Antibody Fv variants against an ABM domain-containing protein

The target is an ABM domain-containing protein: MSEPTILHATFTAQPGAGDRVAALVRDFAEVVRAEEGNIVFDATRLVDDPDRFFVYEVYCDEAAFQAHIAAPAGVPFNAALQELIVEPSSQLTFLRRL

Starting Fv, numbered sequentially along each chain: VH: EVQLVESGGGLVQPGGSLRLSCAASGFDFEDSSMNWVRQAPGKGLEWVSWINGKGSRIYYADSVKGRFTISRDNAKNSLSLQMNSLRDEDTAVYYCARSLSFGGPGEGYVWGQGTTVTVSS VL: DIQMTQSPSSVSASVGDRVTITCRASQGIRIQLAWYQQKPGKAPKFLIYAASILASGVPSRFSGSGSGTDFTLTISSLQPEDFATYYCLQVRSWPLTFGGGTKVEIK

Modelled complex:
Amino acid sequence: MSEPTILHATFTAQPGAGDRVAALVRDFAEVVRAEEGNIVFDATRLVDDPDRFFVYEVYCDEAAFQAHIAAPAGVPFNAALQELIVEPSSQLTFLRRL
Amino acid sequence: EVQLVESGGGLVQPGGSLRLSCAASGFDFEDSSMNWVRQAPGKGLEWVSWINGKGSRIYYADSVKGRFTISRDNAKNSLSLQMNSLRDEDTAVYYCARSLSFGGPGEGYVWGQGTTVTVSS
Amino acid sequence: DIQMTQSPSSVSASVGDRVTITCRASQGIRIQLAWYQQKPGKAPKFLIYAASILASGVPSRFSGSGSGTDFTLTISSLQPEDFATYYCLQVRSWPLTFGGGTKVEIK
């Protein structure tokens, strides 16, 4: 029985880069939502600290998540994101549905 | 066909300097962040430094801050490590490595063969 | 800085054995952990990222698990080519830090 893969990704924009990160992630979200196995890709930013981003993601199973990670569009996205954020990379946390 | 080739290692006295180079080929160099990682004889891996694709963001391990400088020349597909005020504990094989922290397309994460730095009086 | 502690420092096992290597972070790193394999005289080879996702071309006998502070690399049926030293690397925050390594020796 396949279980959905549920996670959030977080990252923090460098000072002055918040709107650029927002635009980059918004454009990438359109690409991710077109993936056959993606169910949710909701990109948000914190109200009280708009340089901090939270992306909620759901994939239909682990294979769909691995296909997402392997997708070529991720390479230029992650390269551009890495230039604009504080962390070494997106910070992933897997979730369990209640 | 992704290749990274380090050079510039050698024997140097404590307090001396060396400049390491890494020649990159087979990928779009300016789209990749780069790392230096070292391994002292008989010891484990130690991350040394990281530079983003544009060269505008840089981080160092505490053990080398203020003494080592990472840089890149995207026109020449070249990564460099300038090492000053060298110490005995800097003796190691130095590797350049493409992107340590990302998962990506099937090209994988590529390391060079390493260049040896020996700091000895 | 986040310290990564690997255990055991070495293990001897026979071909076909199940081998388990652990890595513990000094503070929570979520799943921001990679595993590397290094054979003597060679550069390290990338095995796993995000604690559990196999890199392209890595045999399915390798698996990773864990989150927070406790992580495990498992080789389900050890092969002769798996004789190597294995390192974890945390990618949660700067500076990046490796574990001390676990040497896997074939009996």
């Amino acid at each position: 029985m396949s279980e959905p893969t549920i996670l959030h990704a977080t990252f923090t924009a460098q000072p002055g880069a918040g709107d650029r990160v927002a635009a980059l992630v918004r454009d990438f979200a359109e690409v991710v939502r077109a993936e056959e196995g993606n169910i949710v890709f909701d990109a948000t930013r914190l109200v009280d600290d708009p340089d901090r981003f939270f992306v909620y993601e759901v994939y239909c199973d682990e294979a769909a998540f691995q296909a997402h990670i392997a997708a070529p569009a991720g390479v230029p996205f992650n390269a551009a994101l890495q230039e604009l954020i504080v962390e070494p990379s997106s910070q992933l946390t897997f979730l369990r549905r209640l | 066909e992704v290749q990274l080739v380090e050079s510039g290692g050698g024997l140097v006295q404590p307090g001396g300097s060396l400049r390491l180079s890494c020649a990159a080929s087979g990928f779009d160099f300016e789209d990749s962040s780069m790392n230096w990682v070292r391994q002292a004889p008989g010891k484990g891996l130690e991350w040394v430094s990281w530079i983003n694709g544009k060269g505008s963001r840089i981080y160092y391990a505490d053990s080398v801050k203020g003494r080592f400088t990472i840089s890149r020349d995207n026109a020449k597909n070249s990564l460099s490590l300038q090492m000053n005020s060298l110490r005995d504990e800097d003796t190691a094989v130095y590797y350049c490595a493409r992107s340590l922290s990302f998962g990506g397309p099937g090209e994988g994460y590529v390391w060079g063969q390493g260049t040896t730095v020996t700091v000895s009086s | 800085d986040i310290q990564m502690t690997q255990s055991p420092s070495s293990v001897s096992a026979s071909v076909g054995d199940r081998v388990t290597i652990t890595c513990r972070a000094s503070q929570g790193i979520r799943i921001q952990l990679a595993w590397y394999q290094q054979k003597p005289g060679k550069a390290p080879k990338f095995l796993i990222y995000a604690a559990s996702i196999l890199a392209s071309g890595v045999p399915s006998r390798f698996s990773g698990s864990g989150s927070g502070t406790d992580f495990t690399l498992t080789i389900s049926s050890l092969q002769p080519e798996d004789f190597a030293t294995y390192y974890c690397l945390q990618v949660r925050s700067w500076p990046l830090t490796f574990g001390g390594g676990t040497k896997v020796e074939i009996k």

All structures and outcomes here are computed predictions, with no measured affinities behind them.

1. Heavy-chain p.Phe102Thr changes a CDR-H3 residue that only grazes target Asn78. The predicted outcome is no real change in binding, so the starting design remains the current lead. Thr102 lies at the fringe of target Asn78, Gln82 and Ser89. Neither side chain engages firmly, which probably explains why the ring can go at little cost.

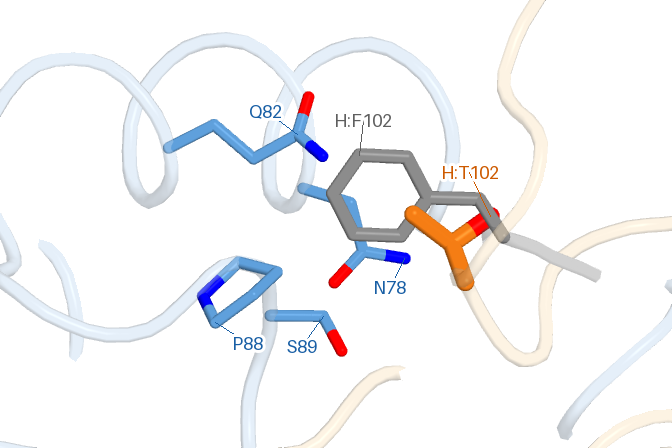
Heavy-chain p.Phe102Thr, with the old side chain in gray, the new one in orange and target Asn78, Gln82, Pro88 and Ser89 in blue. Each close-up shows one of several predicted models, with close polar atoms joined by dashes; a bond that most other predictions lack is treated as absent in the text.

2. Heavy-chain p.Ser101Ile replaces a CDR-H3 serine that has no consistent contact with the target. With this mutation, the modelled association seems to improve, and the mutant becomes the current lead. Ile101 rests against target Pro88, while heavy-chain Pro105 now meets target Ile69 and Ala70. A larger hydrophobic side chain probably covers nonpolar surface that serine cannot reach.

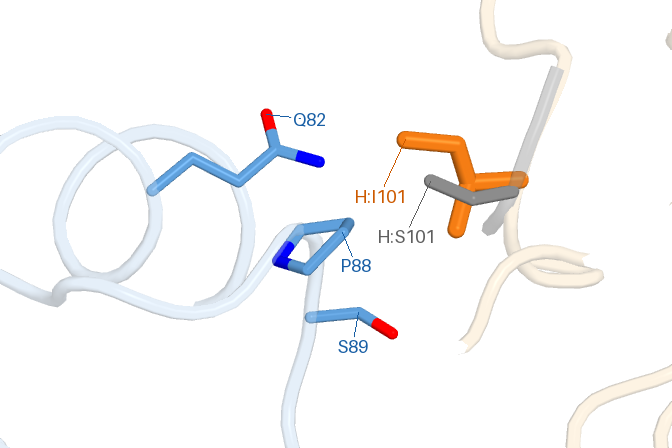
Heavy-chain p.Ser101Ile beside target Gln82, Pro88 and Ser89.

3. Heavy-chain p.Asn52Ser shortens a CDR-H2 residue in marginal contact with target Glu83. If tested, it is expected to come out far ahead of the current lead, and it is carried forward. Ser52 hydrogen-bonds to Glu83, and so now do heavy-chain Ser56 and the backbone of heavy-chain Lys54, although heavy-chain Pro105 leaves target Ile69. The smaller residue likely lets the loop settle around the carboxylate, which readily accepts hydrogen bonds from hydroxyls and backbone amides.

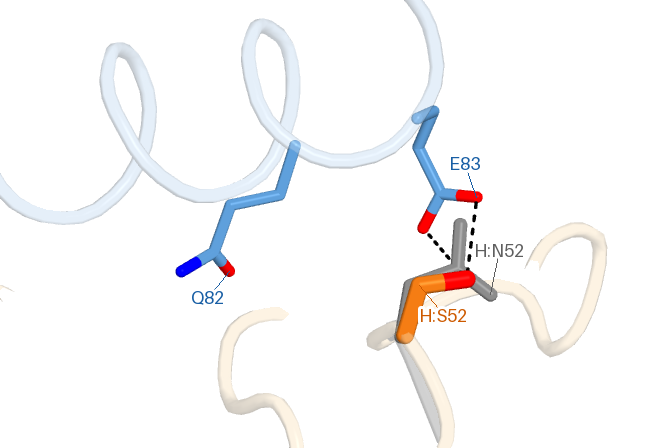
Heavy-chain p.Asn52Ser beside target Gln82 and Glu83.

4. Heavy-chain p.Ser33Asn puts an amide in CDR-H1, where serine just brushes target Gln82. Set against the current lead, this mutant is a weaker binder in the prediction and is dropped. Asn33 hydrogen-bonds to Gln82, as does the backbone of heavy-chain Phe102. These added contacts do not explain the loss, though a new hydrogen bond need not repay the cost of stripping water from its partners.

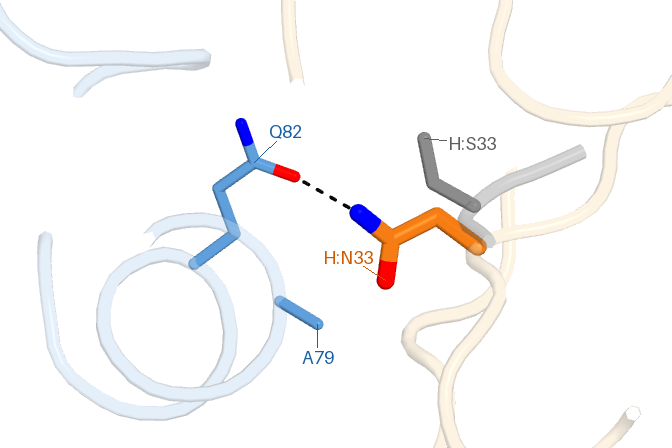
Heavy-chain p.Ser33Asn with target Ala79 and Gln82.

5. Light-chain p.Gln32Tyr alters a CDR-L1 glutamine that lies against target Gln91 and hydrogen-bonds to target Ser89 and the backbone of target Ser90 and Leu92. The predicted effect is that binding gets much weaker, so Gln32 stays. Tyrosine keeps the backbone bonds and the Gln91 contact but loses Ser89, and light-chain Trp94 loses its bond to the backbone of target Val86. The rigid ring probably disturbs a polar network that the slimmer, flexible amide fits.

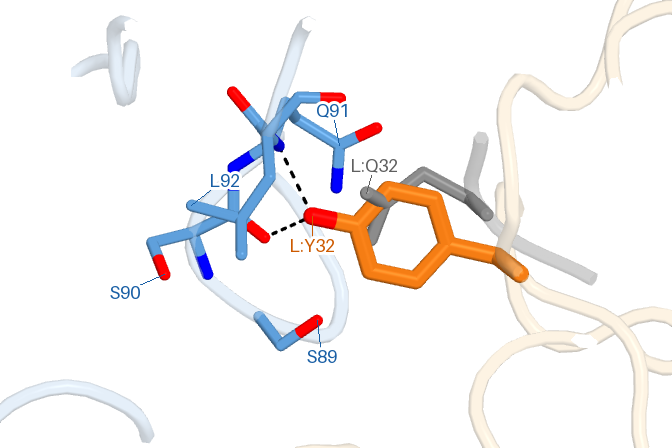
Light-chain p.Gln32Tyr with target Ser89, Ser90, Gln91 and Leu92.

6. Light-chain p.Arg30Ser removes a CDR-L1 arginine that leans on target Gln91 and hydrogen-bonds to target Thr93. The computed outcome is a gain in binding, and the mutation joins the current lead. Ser30 touches target Leu92 and hydrogen-bonds to its backbone. Heavy-chain Ser56 and Tyr59 gain bonds to the backbone of target Glu83 and Val86, respectively, and heavy-chain Phe102 meets target Gln82, while heavy-chain Pro105 leaves target Ala70 and Val75. The short side chain may allow a closer approach to the target strand, reseating the whole Fv.

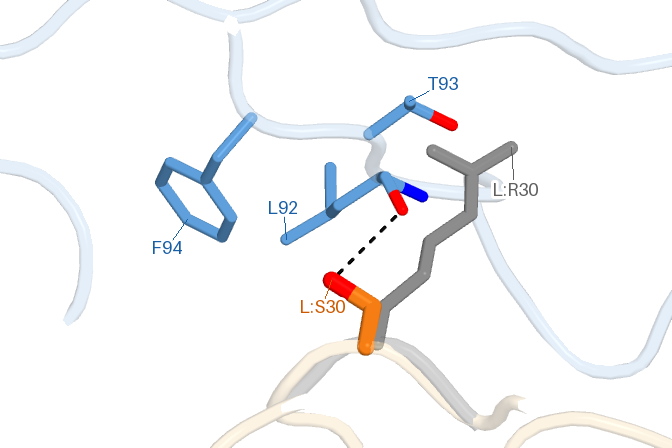
Light-chain p.Arg30Ser near target Leu92, Thr93 and Phe94, with the old binder laid onto the new pose.

7. Heavy-chain p.Ile101Trp enlarges the CDR-H3 residue that rests on target Pro88. With this mutation, the modelled association seems to hold, and the current lead keeps Ile101. Trp101 contacts target Ile69 instead, heavy-chain Gly104 makes a backbone-to-backbone hydrogen bond with that residue, and heavy-chain Phe102 leaves target Asn78. One hydrophobic contact apparently substitutes for another.

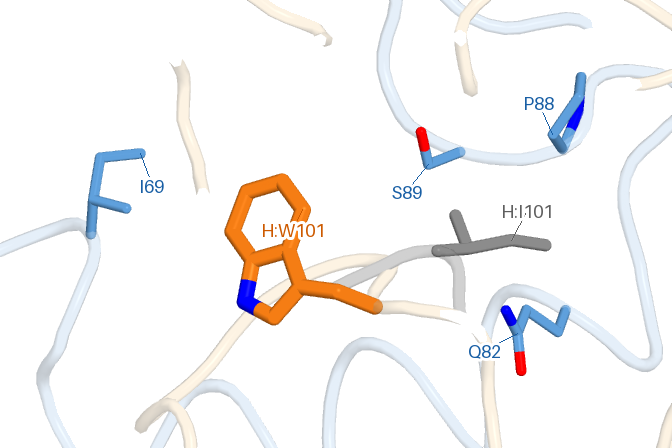
Heavy-chain p.Ile101Trp among target Ile69, Gln82, Pro88 and Ser89.

8. Heavy-chain p.Ser33Ala takes the hydroxyl off the CDR-H1 serine that skims target Gln82. If tested, it is predicted to come out level with the current lead, and it is not adopted. Ala33 makes the same faint contact, which suggests that the hydroxyl contributes little in this pose.

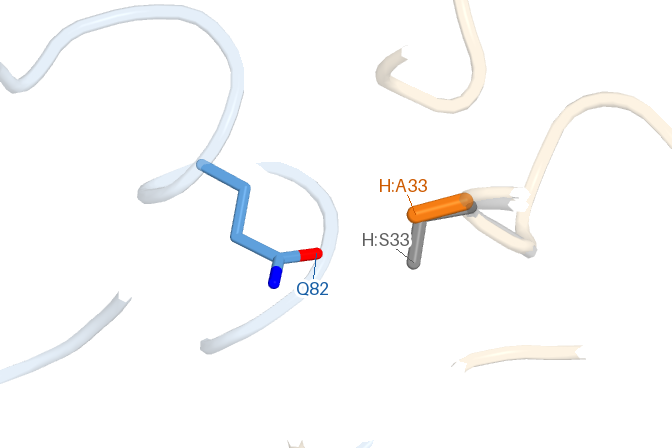
Heavy-chain p.Ser33Ala next to target Gln82.

9. Light-chain p.Ser93Val changes a CDR-L3 residue that only just reaches target Pro88. Set against the current lead, the mutant is computed to be an equivalent binder and is not kept. Val93 grazes target Pro88 and Gln91, and heavy-chain Arg57 gains a hydrogen bond to the backbone of target Val86. The valine probably buries too little surface to matter.

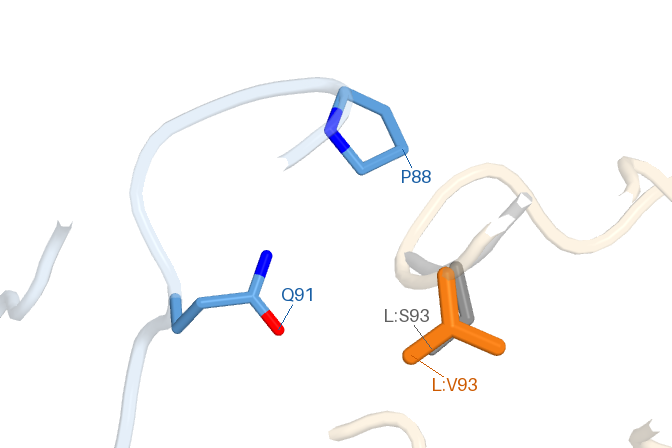
Light-chain p.Ser93Val near target Pro88 and Gln91.

10. Heavy-chain p.Ser33Leu places a branched hydrophobic side chain where serine lightly touches target Gln82. The expected effect is that binding gets weaker, so the current lead stands. Leu33 presses against Gln82, while heavy-chain Phe102 loses contact with target Gln82 and Ser89. Leucine may displace its neighbour without offering the glutamine a polar partner in return.

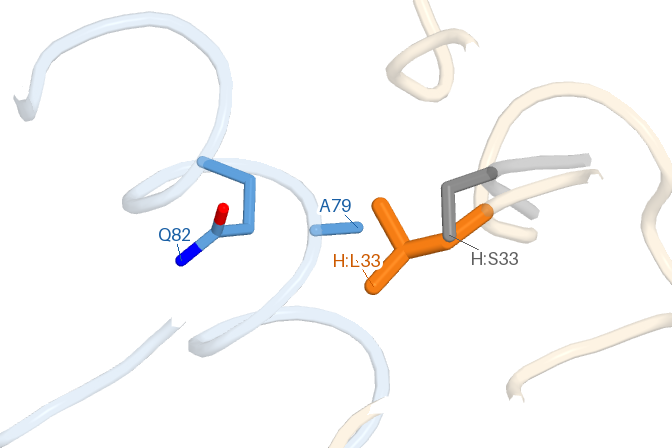
Heavy-chain p.Ser33Leu with target Ala79 and Gln82.

11. Heavy-chain p.Ser33His swaps the same serine, at the edge of target Gln82, for a polar ring. The predicted outcome is no real change in binding, and Ser33 is retained. His33 lies against target Ala79, Gln82 and Glu83, hydrogen-bonding to Gln82 and the Ala79 backbone. CDR-H3 gains contacts with target Ile69, Ala70 and Asn78, but heavy-chain Trp50 and Phe102 both lose Gln82, and Phe102 also loses Asn78. Gains and losses plausibly cancel, so size alone does not decide what this position tolerates.

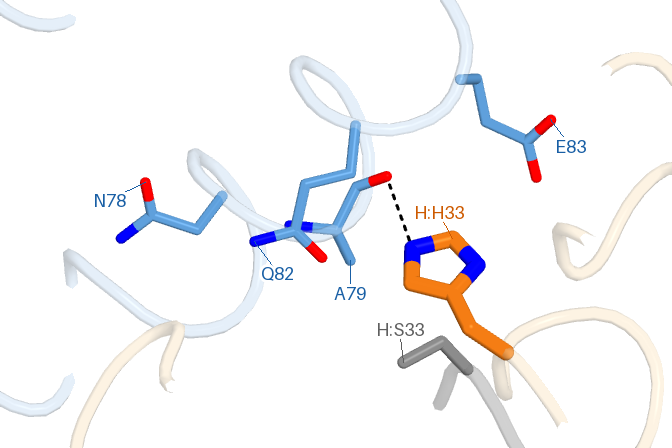
Heavy-chain p.Ser33His with target Asn78, Ala79, Gln82 and Glu83.

12. Heavy-chain p.Arg57Gln neutralizes a CDR-H2 residue that hydrogen-bonds to target Gln14 and lies along both it and target Glu83. With this mutation, the computed association seems to hold, leaving the current lead unchanged. Gln57 preserves those contacts and adds a bond to the Glu83 backbone. A long polar side chain appears sufficient, even without a positive charge.

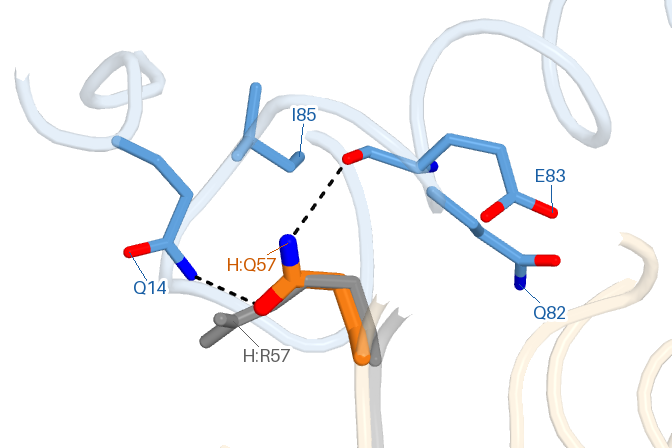
Heavy-chain p.Arg57Gln among target Gln14, Gln82, Glu83 and Ile85.

13. Heavy-chain p.Pro105Tyr replaces a CDR-H3 proline that sits against target Pro72. If tested, it is expected to finish level with the current lead, and it is not carried forward. Tyr105 keeps Pro72 and extends to target Val75. The extra contact may be too peripheral to count, or may be offset by the loss of proline's rigidity.

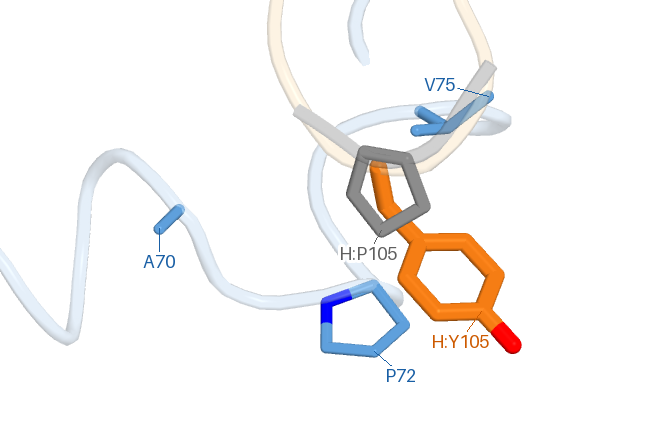
Heavy-chain p.Pro105Tyr near target Ala70, Pro72 and Val75.

14. Light-chain p.Leu96Phe introduces a ring at a CDR-L3 position in contact with target Pro88. Set against the current lead, this mutant is a predicted equivalent in binding, so Leu96 stays. Phe96 still covers Pro88. Heavy-chain Ile101 gains target Gln82, heavy-chain Phe102 moves from target Asn78 and Gln82 to target Ile69 and Leu92, and heavy-chain Arg57 loses its bond to target Gln14. Either hydrophobic residue seems to suit the proline, with CDR-H3 adjusting to the bulk.

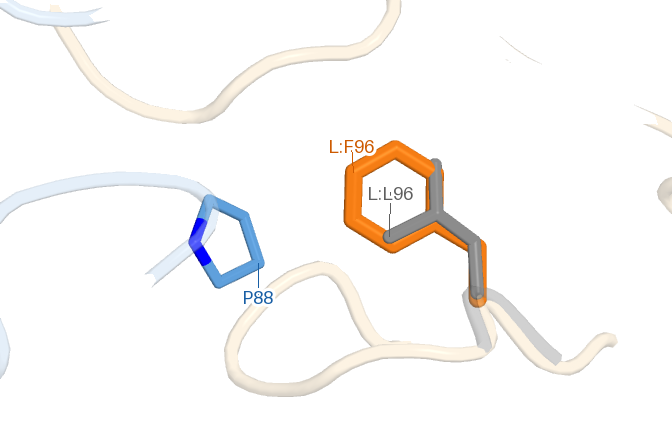
Light-chain p.Leu96Phe next to target Pro88.

15. Light-chain p.Arg92Asn shortens a CDR-L3 arginine that lies along target Gln91, bonds to it through its own backbone, and hydrogen-bonds to the backbone of target Leu92. The likely effect is that modelled binding gets neither stronger nor weaker, and the mutation is set aside. Asn92 keeps the backbone bond to Gln91 and adds a side-chain one, but it and light-chain Ser30 and Gln32 no longer bond to Leu92. The new amide pairing may compensate.

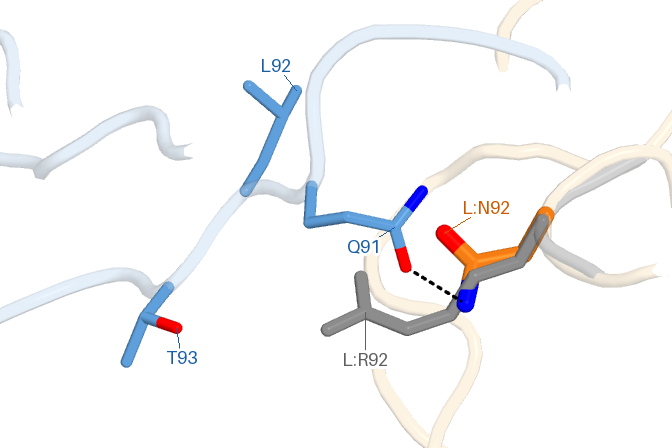
Light-chain p.Arg92Asn with target Gln91, Leu92 and Thr93.

16. Light-chain p.Tyr49Trp enlarges a framework aromatic that rests on target Ile69. The computed outcome is no real change in binding, and the current lead keeps Tyr49. Trp49 spans target Ile69 and Ala70, and light-chain Ser30 gains target Phe94, but light-chain Ile53 loses target Gln66. Tyrosine probably already covers the useful part of this patch.

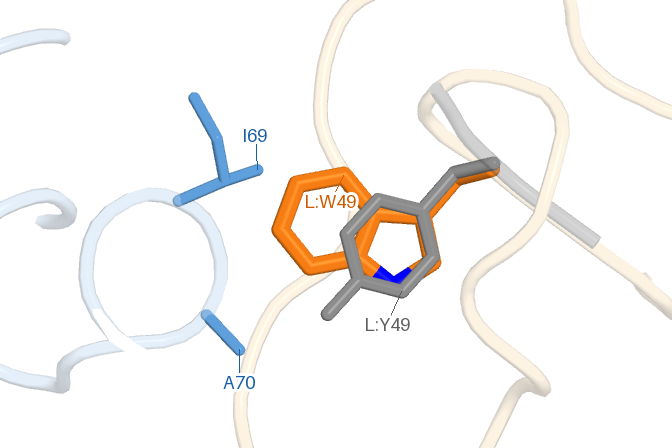
Light-chain p.Tyr49Trp beside target Ile69 and Ala70.

17. Heavy-chain p.Phe102Ser removes the CDR-H3 ring, which in the current lead contacts target Asn78, Gln82 and Ser89. With this mutation, the predicted association seems to hold, and it is not adopted. Ser102 merely brushes Gln82, while heavy-chain Pro105 regains target Ala70 and Val75. The ring's contacts with these polar residues are probably worth little and easily replaced.

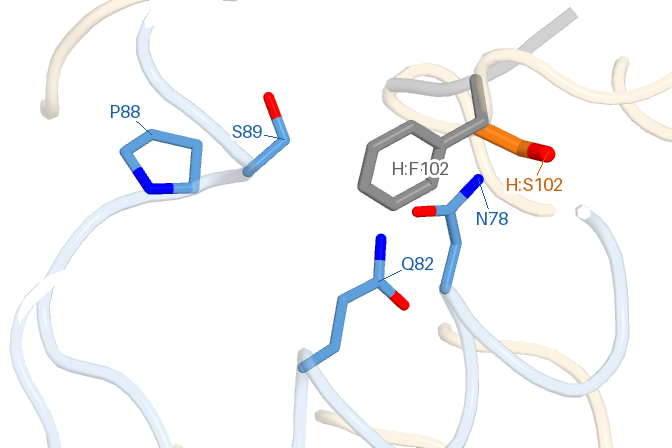
Heavy-chain p.Phe102Ser among target Asn78, Gln82, Pro88 and Ser89.

18. Heavy-chain p.Phe102Leu puts an aliphatic side chain where the ring meets target Asn78, Gln82 and Ser89. If tested, it is predicted to come out level with the current lead, which keeps Phe102. Leu102 holds Asn78 and Gln82 but loses Ser89. Together with the threonine and serine mutants, this suggests that the position needs neither bulk nor aromaticity.

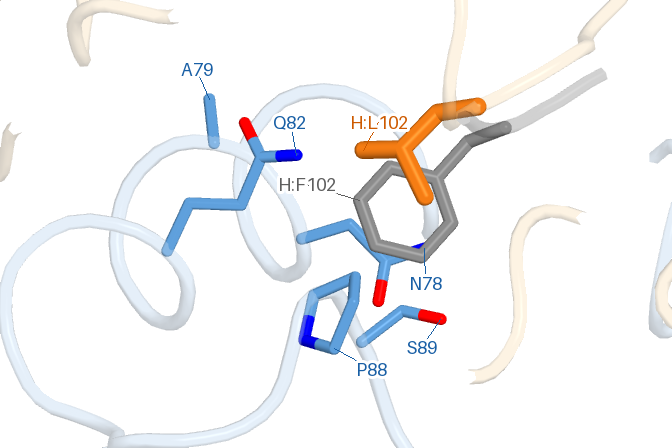
Heavy-chain p.Phe102Leu among target Asn78, Ala79, Gln82, Pro88 and Ser89.

The best design overall combines heavy-chain p.Asn52Ser/p.Ser101Ile with light-chain p.Arg30Ser. It is predicted to bind far better than the starting Fv, and its interface is modelled with confidence.

Final sequence: VH: EVQLVESGGGLVQPGGSLRLSCAASGFDFEDSSMNWVRQAPGKGLEWVSWISGKGSRIYYADSVKGRFTISRDNAKNSLSLQMNSLRDEDTAVYYCARSLIFGGPGEGYVWGQGTTVTVSS VL: DIQMTQSPSSVSASVGDRVTITCRASQGISIQLAWYQQKPGKAPKFLIYAASILASGVPSRFSGSGSGTDFTLTISSLQPEDFATYYCLQVRSWPLTFGGGTKVEIK

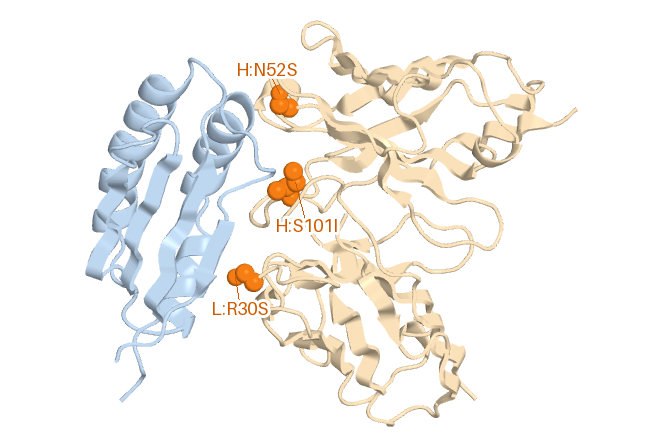
The final complex, with the target in pale blue, the binder in pale orange and the side chains that differ from the start as orange spheres.

The predictions favor small hydrogen-bond donors around target Glu83. Serine at heavy-chain position 52 gives the largest predicted gain, working alongside heavy-chain Ser56 and the CDR-H2 backbone. They also favor close polar contact along target Ser89 to Leu92, with serine at light-chain position 30 and glutamine at light-chain position 32, both bonding to the target's backbone.

The target's nonpolar patches appear to want hydrophobic cover. Heavy-chain Ile101 and light-chain Trp94 and Leu96 gather around target Pro88, light-chain Tyr49 and Ile53 meet target Ile69, and light-chain Ile31 contacts target Phe65, Leu92 and Phe94. Of these, only heavy-chain 101 and light-chain 49 and 96 are varied, and each tolerates a larger aromatic without further predicted benefit. Heavy-chain 57, 102 and 105 and light-chain 92 and 93 likewise accept the substitutions tried.

The predictions argue most strongly against tyrosine at light-chain 32 and asparagine at heavy-chain 52, and also against arginine at light-chain 30 and serine at heavy-chain 101. At heavy-chain 33, facing target Gln82, they favor serine, alanine or histidine over asparagine or leucine, so a closer contact there is not in itself an improvement.